Student: The site on FadM, a long-chain acyl-CoA thioesterase from Pseudoalteromonas, mixes charged and polar side chains with small hydrophobic patches. How can an antibody cover those patches without leaving polar groups buried and unpaired?

The target is: MPDKQQFLERFPHACEIKVAWGDMDALQHVNNSMYFKYFEIARIDFFAQAGLFDRLEAEKIGPVLADNYCKYKRPVTFPDTLLIGVSVSEIAEAGFMTHYTVFSCAQKAIVTEGQARVVMFDFKTSQKAPLSDTLRTFLHANEKG

The starting Fv is: VH: QVQLQESGPGLVKPSETLSLTCTVSGFSDKRPFIHWVRQAPGKGLEWLGVINLKASTSYNTPFTSRLTISVDTSKNQFSLKLSSVTAADTAVYYCARRYRAYYDHWGQGTLVTVSS VL: EIVLTQSPDFQSVTPKEKVTITCRASQSLYYSLHWYQQKPDQSPKLLIKHADVLHSGIPSRFSGSGSGTDFTLTINSLEAEDAATYYCQQMYSARPTFGQGTKLEIK

Co-folded model of the target and the binder:
């Protein structure tokens, strides 16, 4: 990605995370495990945009993670601002794959990629629940291209 | 060049169904999302709903019981039906192409007046 | 629902003045706020995307700024043709919303 404008064109739902000094480890780079926290922040924000937490509150149907994966391309150091784009694939009856693309403003480059499989779950019955039409429409608008 | 054109009757009687068509041409992307937005005279813009080429839809909450948006992919035509109309439904109706999170192309709009 | 509140609702302006219009969101949009111009009897026209990116073909006297909840549209040297109503818009959430509009008229 050559710059921030091009990244925001690809990922209009991108969120922004300012790297904290304390996110770095003794080698003075952001700890590898911190990226899962960054993905979680982006994922929660994406789910809020999709209206998932209203459904969880009203119907006790919400997302759970089945797996999580991160690929580190370039180390990140303080200070930096990260933009995290979320896209989806494999939209099924009761789940979908989320993809995370991390852009470093300081480096003007994609520095990390990740993914997590999401399953919609009815916590009352302990069974998978189908995607709502509204969620499905939102997910299709954010498919990985 | 992307173009959108709304069409339909300009006058609809109260309690009847308002029916509009948006004809779309020149799309280079394979998955356009078409939104319907209306504007009452002298008022702001109000989102009605969205459809994609797979007929996946989402409607604005106040309209869920009265609004149907559909697509005929063989004709690149998107249709809007709003039942049980009242004078409050008098507005200019637009169709617009969503690109990412904004509308980069709008139709010219068509005025629908609800009157006896 | 994400509410967008514009200020002012109306402004009478003189050519060549600098004009600012604000849009405040009820929650953070990060950079996902867009601006449209609507001239009388015309459809809306995209001006600014992603808070501060000028759309292709839009004159450079238009600019946008802001992020999070507070956004500004600026016209640096108003021209008579800029008399119009201006709307901010978000599709950050699944339900798009618009600001109530700001009408600019020439004195």
């Amino acid at each position: 990605m050559p710059d921030k404008q091009q990244f925001l064109e690809r990922f209009p739902h991108a969120c922004e995370i300012k790297v904290a000094w304390g996110d770095m480890d003794a080698l003075q780079h952001v700890n590898n495990s911190m990226y899962f926290k960054y993905f979680e922040i982006a994922r929660i924000d994406f789910f809020a945009q999709a209206g998932l937490f209203d459904r969880l509150e009203a119907e006790k149907i919400g997302p759970v993670l089945a797996d999580n994966y991160c690929k580190y391309k370039r180390p990140v150091t303080f200070p930096d601002t990260l933009l995290i784009g979320v896209s989806v694939s494999e939209i099924a009856e009761a789940g979908f794959m989320t993809h995370y693309t991390v852009f470093s403003c300081a480096q003007k480059a994609i520095v990390t990629e990740g993914q997590a499989r999401v399953v919609m779950f009815d916590f009352k019955t302990s069974q998978k629940a189908p995607l709502s039409d509204t969620l499905r429409t939102f997910l299709h608008a954010n498919e990985k291209g | 060049q992307v173009q959108l054109q709304e069409s339909g009757p300009g006058l609809v009687k109260p309690s009847e169904t308002l029916s509009l068509t948006c004809t779309v041409s020149g799309f280079s992307d394979k998955r356009p999302f078409i939104h319907w937005v209306r504007q009452a005279p002298g008022k702001g813009l109000e989102w009605l709903g969205v459809i994609n080429l797979k007929a996946s839809t989402s409607y604005n909450t106040p309209f869920t019981s009265r609004l149907t948006i559909s697509v005929d992919t063989s004709k690149n035509q998107f249709s809007l039906k709003l039942s049980s109309v009242t004078a409050a439904d008098t507005a200019v109706y637009y169709c617009a192409r969503r690109y990412r999170a904004y509308y980069d192309h709008w139709g010219q709009g068509t005025l629908v007046t609800v009157s006896s | 629902e994400i509410v967008l509140t514009q200020s002012p609702d109306f402004q009478s302006v003189t050519p060549k003045e600098k004009v600012t219009i604000t849009c405040r969101a009820s929650q953070s949009l990060y950079y996902s706020l867009h601006w449209y111009q609507q001239k009388p009897d015309q459809s809306p026209k995209l001006l600014i995307k992603h808070a501060d990116v000028l759309h292709s073909g839009i004159p450079s006297r238009f600019s946008g700024s802001g992020s999070g909840t507070d956004f500004t549209l600026t016209i640096n040297s108003l021209e008579a043709e800029d008399a119009a109503t201006y709307y901010c818009q978000q599709m950050y959430s699944a339900r798009p919303t618009f600001g109530q509009g700001t009408k600019l008229e020439i004195k």

Tutor: We can compare each candidate with the parent, the best design so far. All structures and outcomes here come from computation, not experiment. Numbering is sequential along each chain, and antibody residues carry VH or VL.

Student: Is the candidate with VH F33L, VL Y30I and VL Y92F a tighter or a looser binder?

Tutor: Looser, by prediction. In the parent, VH Phe33 rests against target His140 and Ala141, and VL Tyr30 against target Cys15 and Glu16. VL Tyr92 hydrogen-bonds to target Asp45 and Gln49. The swaps remove the first two rings and the third's hydroxyl. No reliable pose emerges, so the new contacts are unknown.

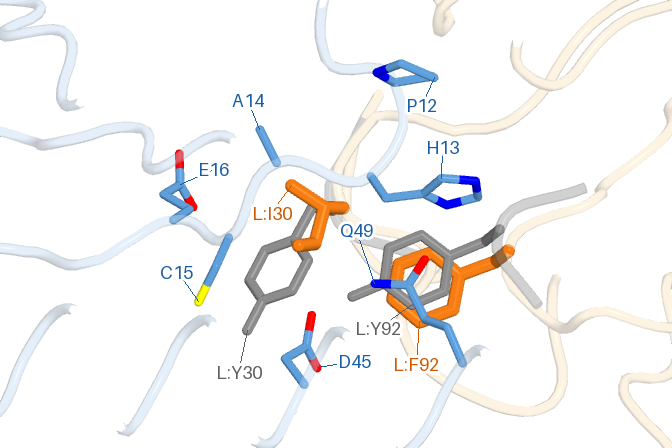
VL Y92F and Y30I near target His13, Cys15, Glu16, Asp45 and Gln49, with old side chains gray, new ones orange and target residues blue. These views use one predicted model apiece and draw its polar contacts as dashes; the description keeps to bonds found in a majority of the models.

Student: With VL Y92E and A94L, which way does binding move?

Tutor: Downward in the model, with no trustworthy pose. Glutamate replaces a ring lying against target His13 and may repel target Asp45. Leucine may crowd the spot where VL Ala94 meets target Phe138. Either could be responsible.

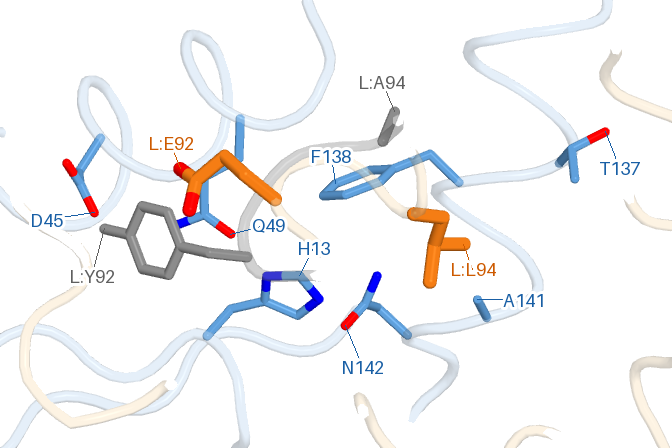
VL Y92E and A94L, overlaid on the parent's pose, near target His13, Asp45, Gln49 and Phe138.

Student: Does binding rise after VH A101N and VL Y30S?

Tutor: No, it is predicted to fall. VH Ala101 offers target Pro12 a nonpolar contact, which asparagine may suit less well. Serine is probably too short to cover target Cys15 and Glu16 as VL Tyr30 does. Without a dependable structure, both are inferences.

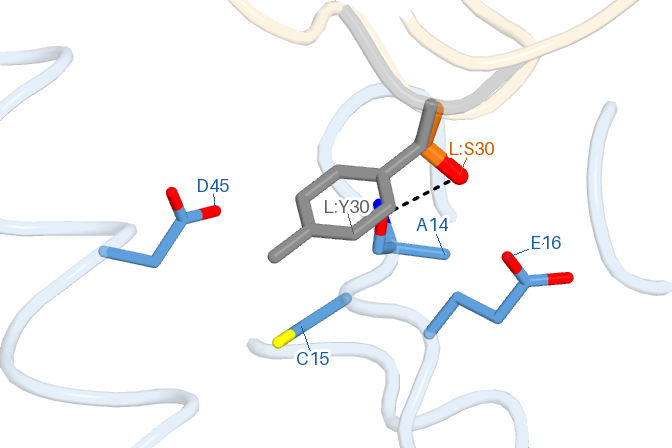
VL Y30S beside target Cys15 and Glu16.

Student: Does the candidate with VH F33L and VL M91N gain or lose affinity?

Tutor: It loses predicted affinity, and its placement is uncertain. Leucine lacks the flat face that VH Phe33 presents to target His140. VL Met91 only grazes target His13, so I suspect the ring, though the two swaps are not separated.

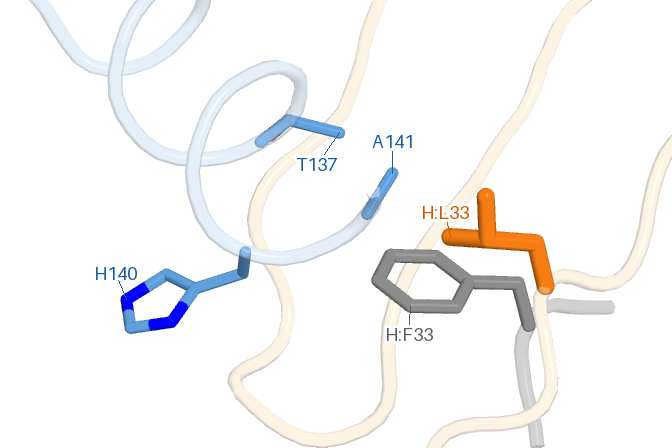
VH F33L near target Thr137, His140 and Ala141.

Student: Is VH F33V with VH R98I an upgrade or a downgrade?

Tutor: A predicted downgrade. VH Arg98 hardly reaches target His13 and Ala141, whereas trading VH Phe33 for valine shortens a side chain that lies against the target helix. That may leave a gap, but the new pose is too uncertain to tell.

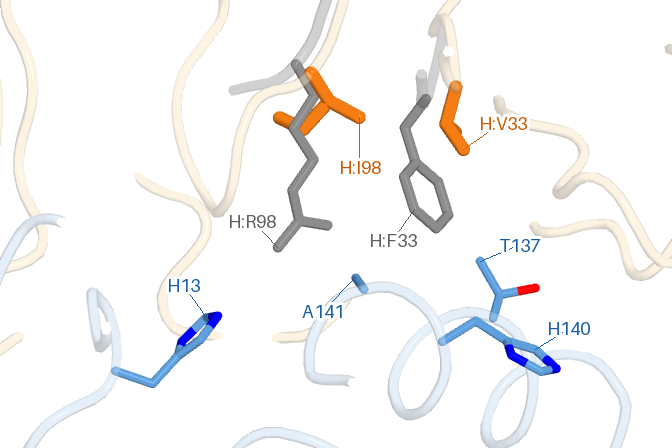
VH F33V and R98I near target His13, His140 and Ala141.

Student: By your best estimate, do VL Y30R and S93R strengthen, weaken or preserve binding?

Tutor: They weaken it, by this computed estimate. Arginine might seem a good partner for target Glu16, but no credible pose supports that pairing. The candidate gives up the VL Tyr30 ring and puts a long, charged chain where little VL Ser93 meets target Gln49.

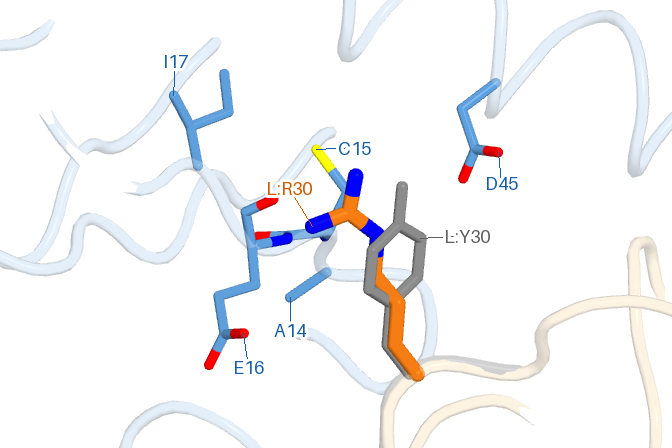
VL Y30R, overlaid on the parent's pose, near target Cys15, Glu16 and Asp45.

Student: Do VH R100N and A101L make a tighter or a looser binder?

Tutor: A looser one, the model predicts, and it cannot settle on a pose. VH Arg100 hydrogen-bonds to the backbone of target Glu9 and leans on target Pro12. Asparagine probably cannot reach as far, and leucine may be too bulky for the alanine's place.

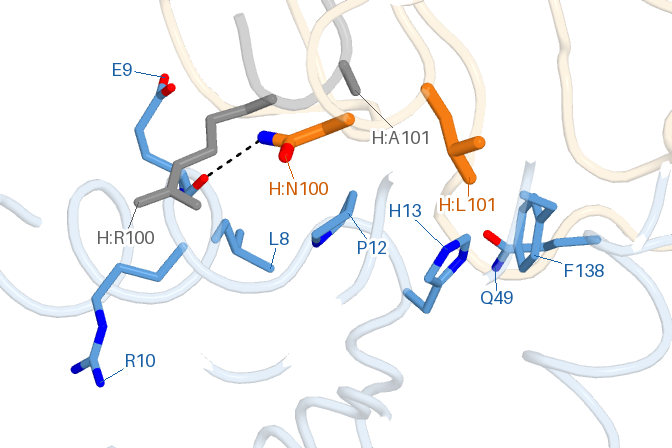
VH R100N and A101L near target Glu9, Pro12 and His13.

Student: In which direction do VH F33Y, VH R100E and VL Y31A take binding?

Tutor: Downward, by prediction, so the starting design remains the parent. VL Tyr31 spans target Lys4, Leu8 and Glu16, which alanine is unlikely to manage. Glutamate brings a like charge toward target Glu9. With no reliable pose and these accompanying changes, the added hydroxyl at VH 33 cannot be judged.

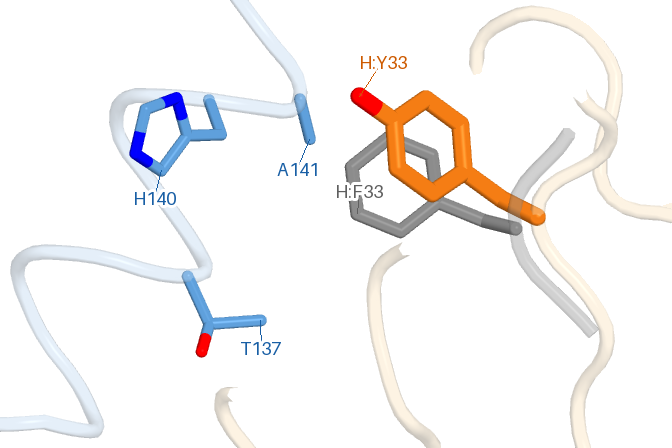
VH F33Y, overlaid on the parent's pose, near target Thr137, His140 and Ala141.

Student: Does binding rise with VH R98M, VL V53G and VL M91A?

Tutor: Yes, predicted binding rises greatly, and this candidate becomes the parent. VH Arg98 and VL Met91 only brush the target, and their replacements make no lasting contact. VL Gly53 keeps just a trace of the valine's contact with target Gln5.

The gains appear elsewhere. VL His50 makes a backbone hydrogen bond with target Gln5, VL Asp52 bonds to the same residue, and VL Gln27 bonds to target Gln49. Meanwhile, target Pro12 loses its contacts with VH Ala101 and VL Ser32, and VL Tyr92 loses its backbone bond with target His13. Perhaps smaller side chains let the loops settle differently, but no single swap can take the credit.

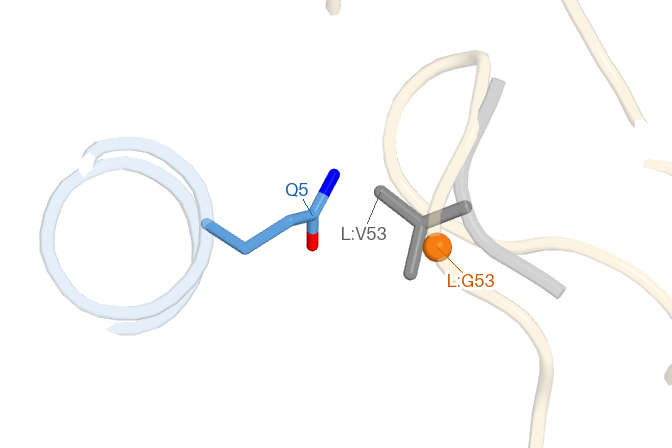
VL V53G beside target Gln5.

Student: Against this parent, do VH S56G and VL Y31F gain or lose affinity?

Tutor: They gain predicted affinity, and both carry forward into a new parent. VL Phe31 gives up the tyrosine's hydrogen bonds to target Lys4 and Glu16 but still lies against both and target Leu8, suggesting that the ring is what counts. VH Gly56 loses the serine's bonds to target Thr137, and VH Thr57 loses its backbone bond there.

In exchange, VH Ala55 settles against target Thr137, while VH Lys54 contacts target His140 and takes over the salt bridge to target Glu143 from VH Arg31. Glycine's flexibility may permit this shift, though either swap could drive the gain.

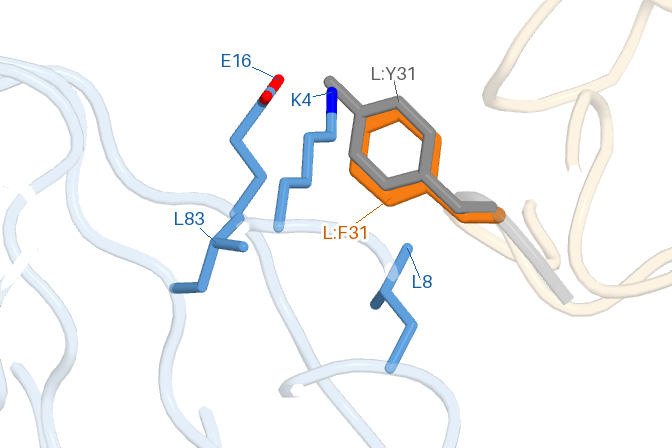
VL Y31F near target Lys4, Leu8, Glu16 and Leu83.

Student: Are VL G53E and Y92V an upgrade or a downgrade?

Tutor: A large predicted downgrade, with no dependable pose. In this parent, VL Tyr92 hydrogen-bonds to target His13 and Asp45 and also lies against target Gln49. Valine has neither the reach nor the hydroxyl. Glutamate may also disturb the loop beside target Gln5.

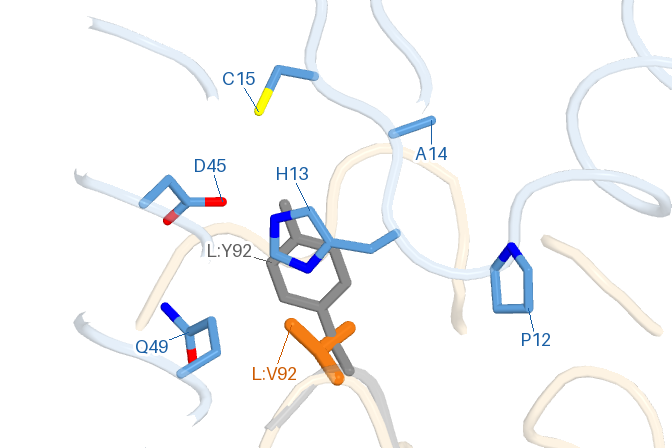
VL Y92V, overlaid on the parent's pose, near target His13, Asp45 and Gln49.

Student: Would you expect VH V50L and VL F31G to strengthen, weaken or preserve binding?

Tutor: They weaken it sharply, as computed. Glycine removes the ring covering target Leu8 and its charged neighbors, while leucine adds bulk where VH Val50 just skims target Thr137. The missing ring seems the likelier cause, but the new contacts are unresolved.

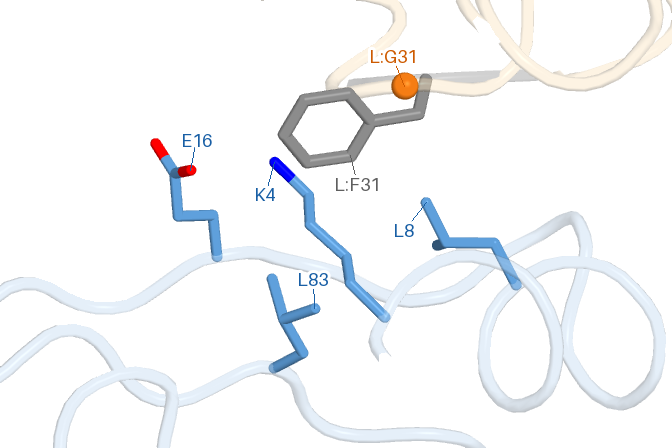
VL F31G near target Lys4, Leu8 and Glu16.

Student: Is the candidate with VH F33M and VL S93K tighter or looser?

Tutor: Much looser, by prediction, and it cannot be placed with confidence. Flexible methionine may be a poor substitute for a rigid ring against target His140 and Ala141, and lysine may not fit where serine meets target Gln49.

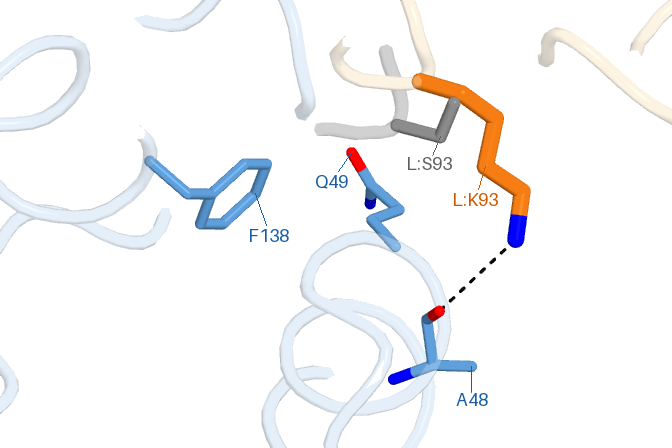
VL S93K near target Ala48, Gln49 and Phe138.

Student: Which way does binding go with VL Y92N and S93D?

Tutor: Steeply downward in the model, so the parent stays. Asparagine can form hydrogen bonds but lacks the tyrosine's broad surface for target His13, Asp45 and Gln49. Aspartate adds negative charge near that acidic residue. No firm pose confirms either explanation.

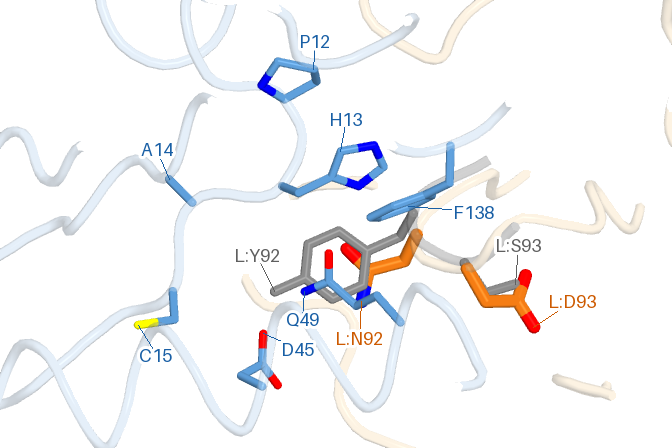
VL Y92N and S93D near target His13, Asp45 and Gln49.

Student: Which design is best overall?

Tutor: The one carrying VH S56G and R98M with VL Y31F, V53G and M91A. It is predicted to bind far better than the start, with a confidently modelled interface.

Its sequence is: VH: QVQLQESGPGLVKPSETLSLTCTVSGFSDKRPFIHWVRQAPGKGLEWLGVINLKAGTSYNTPFTSRLTISVDTSKNQFSLKLSSVTAADTAVYYCARMYRAYYDHWGQGTLVTVSS VL: EIVLTQSPDFQSVTPKEKVTITCRASQSLYFSLHWYQQKPDQSPKLLIKHADGLHSGIPSRFSGSGSGTDFTLTINSLEAEDAATYYCQQAYSARPTFGQGTKLEIK

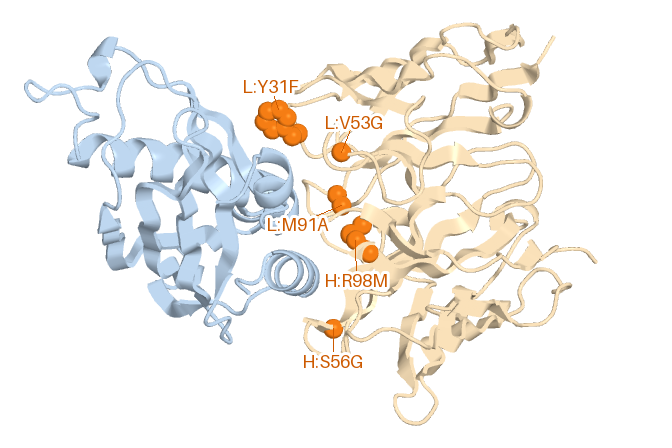
The final complex, with the target pale blue, the binder pale orange and side chains that differ from the start as orange spheres.

Student: What does this target want from a binder?

Tutor: The predictions favor aromatic rings across the site: VH Phe33 on target His140 and Ala141, VL Tyr30 on target Cys15 and Glu16, VL Phe31 on target Lys4 and Leu8, and VL Tyr92, with its hydroxyl, at target His13 and Asp45.

Polar partners surround them in the best model. VH Arg100, VH Tyr102 and VL Lys49 engage target Glu9, VH Lys54 pairs with target Glu143, VL His50 and Asp52 hold target Gln5, and VL Gln27 and the VL Ala94 backbone hold target Gln49.

The predictions also favor small residues at VH 56 and VL 53, 91, 93 and 94, with neutral methionine at VH 98. They disfavor removing the rings, replacing VH Arg100 or putting a charge at VL 93. Every candidate combines swaps, so each preference at a single position remains an inference.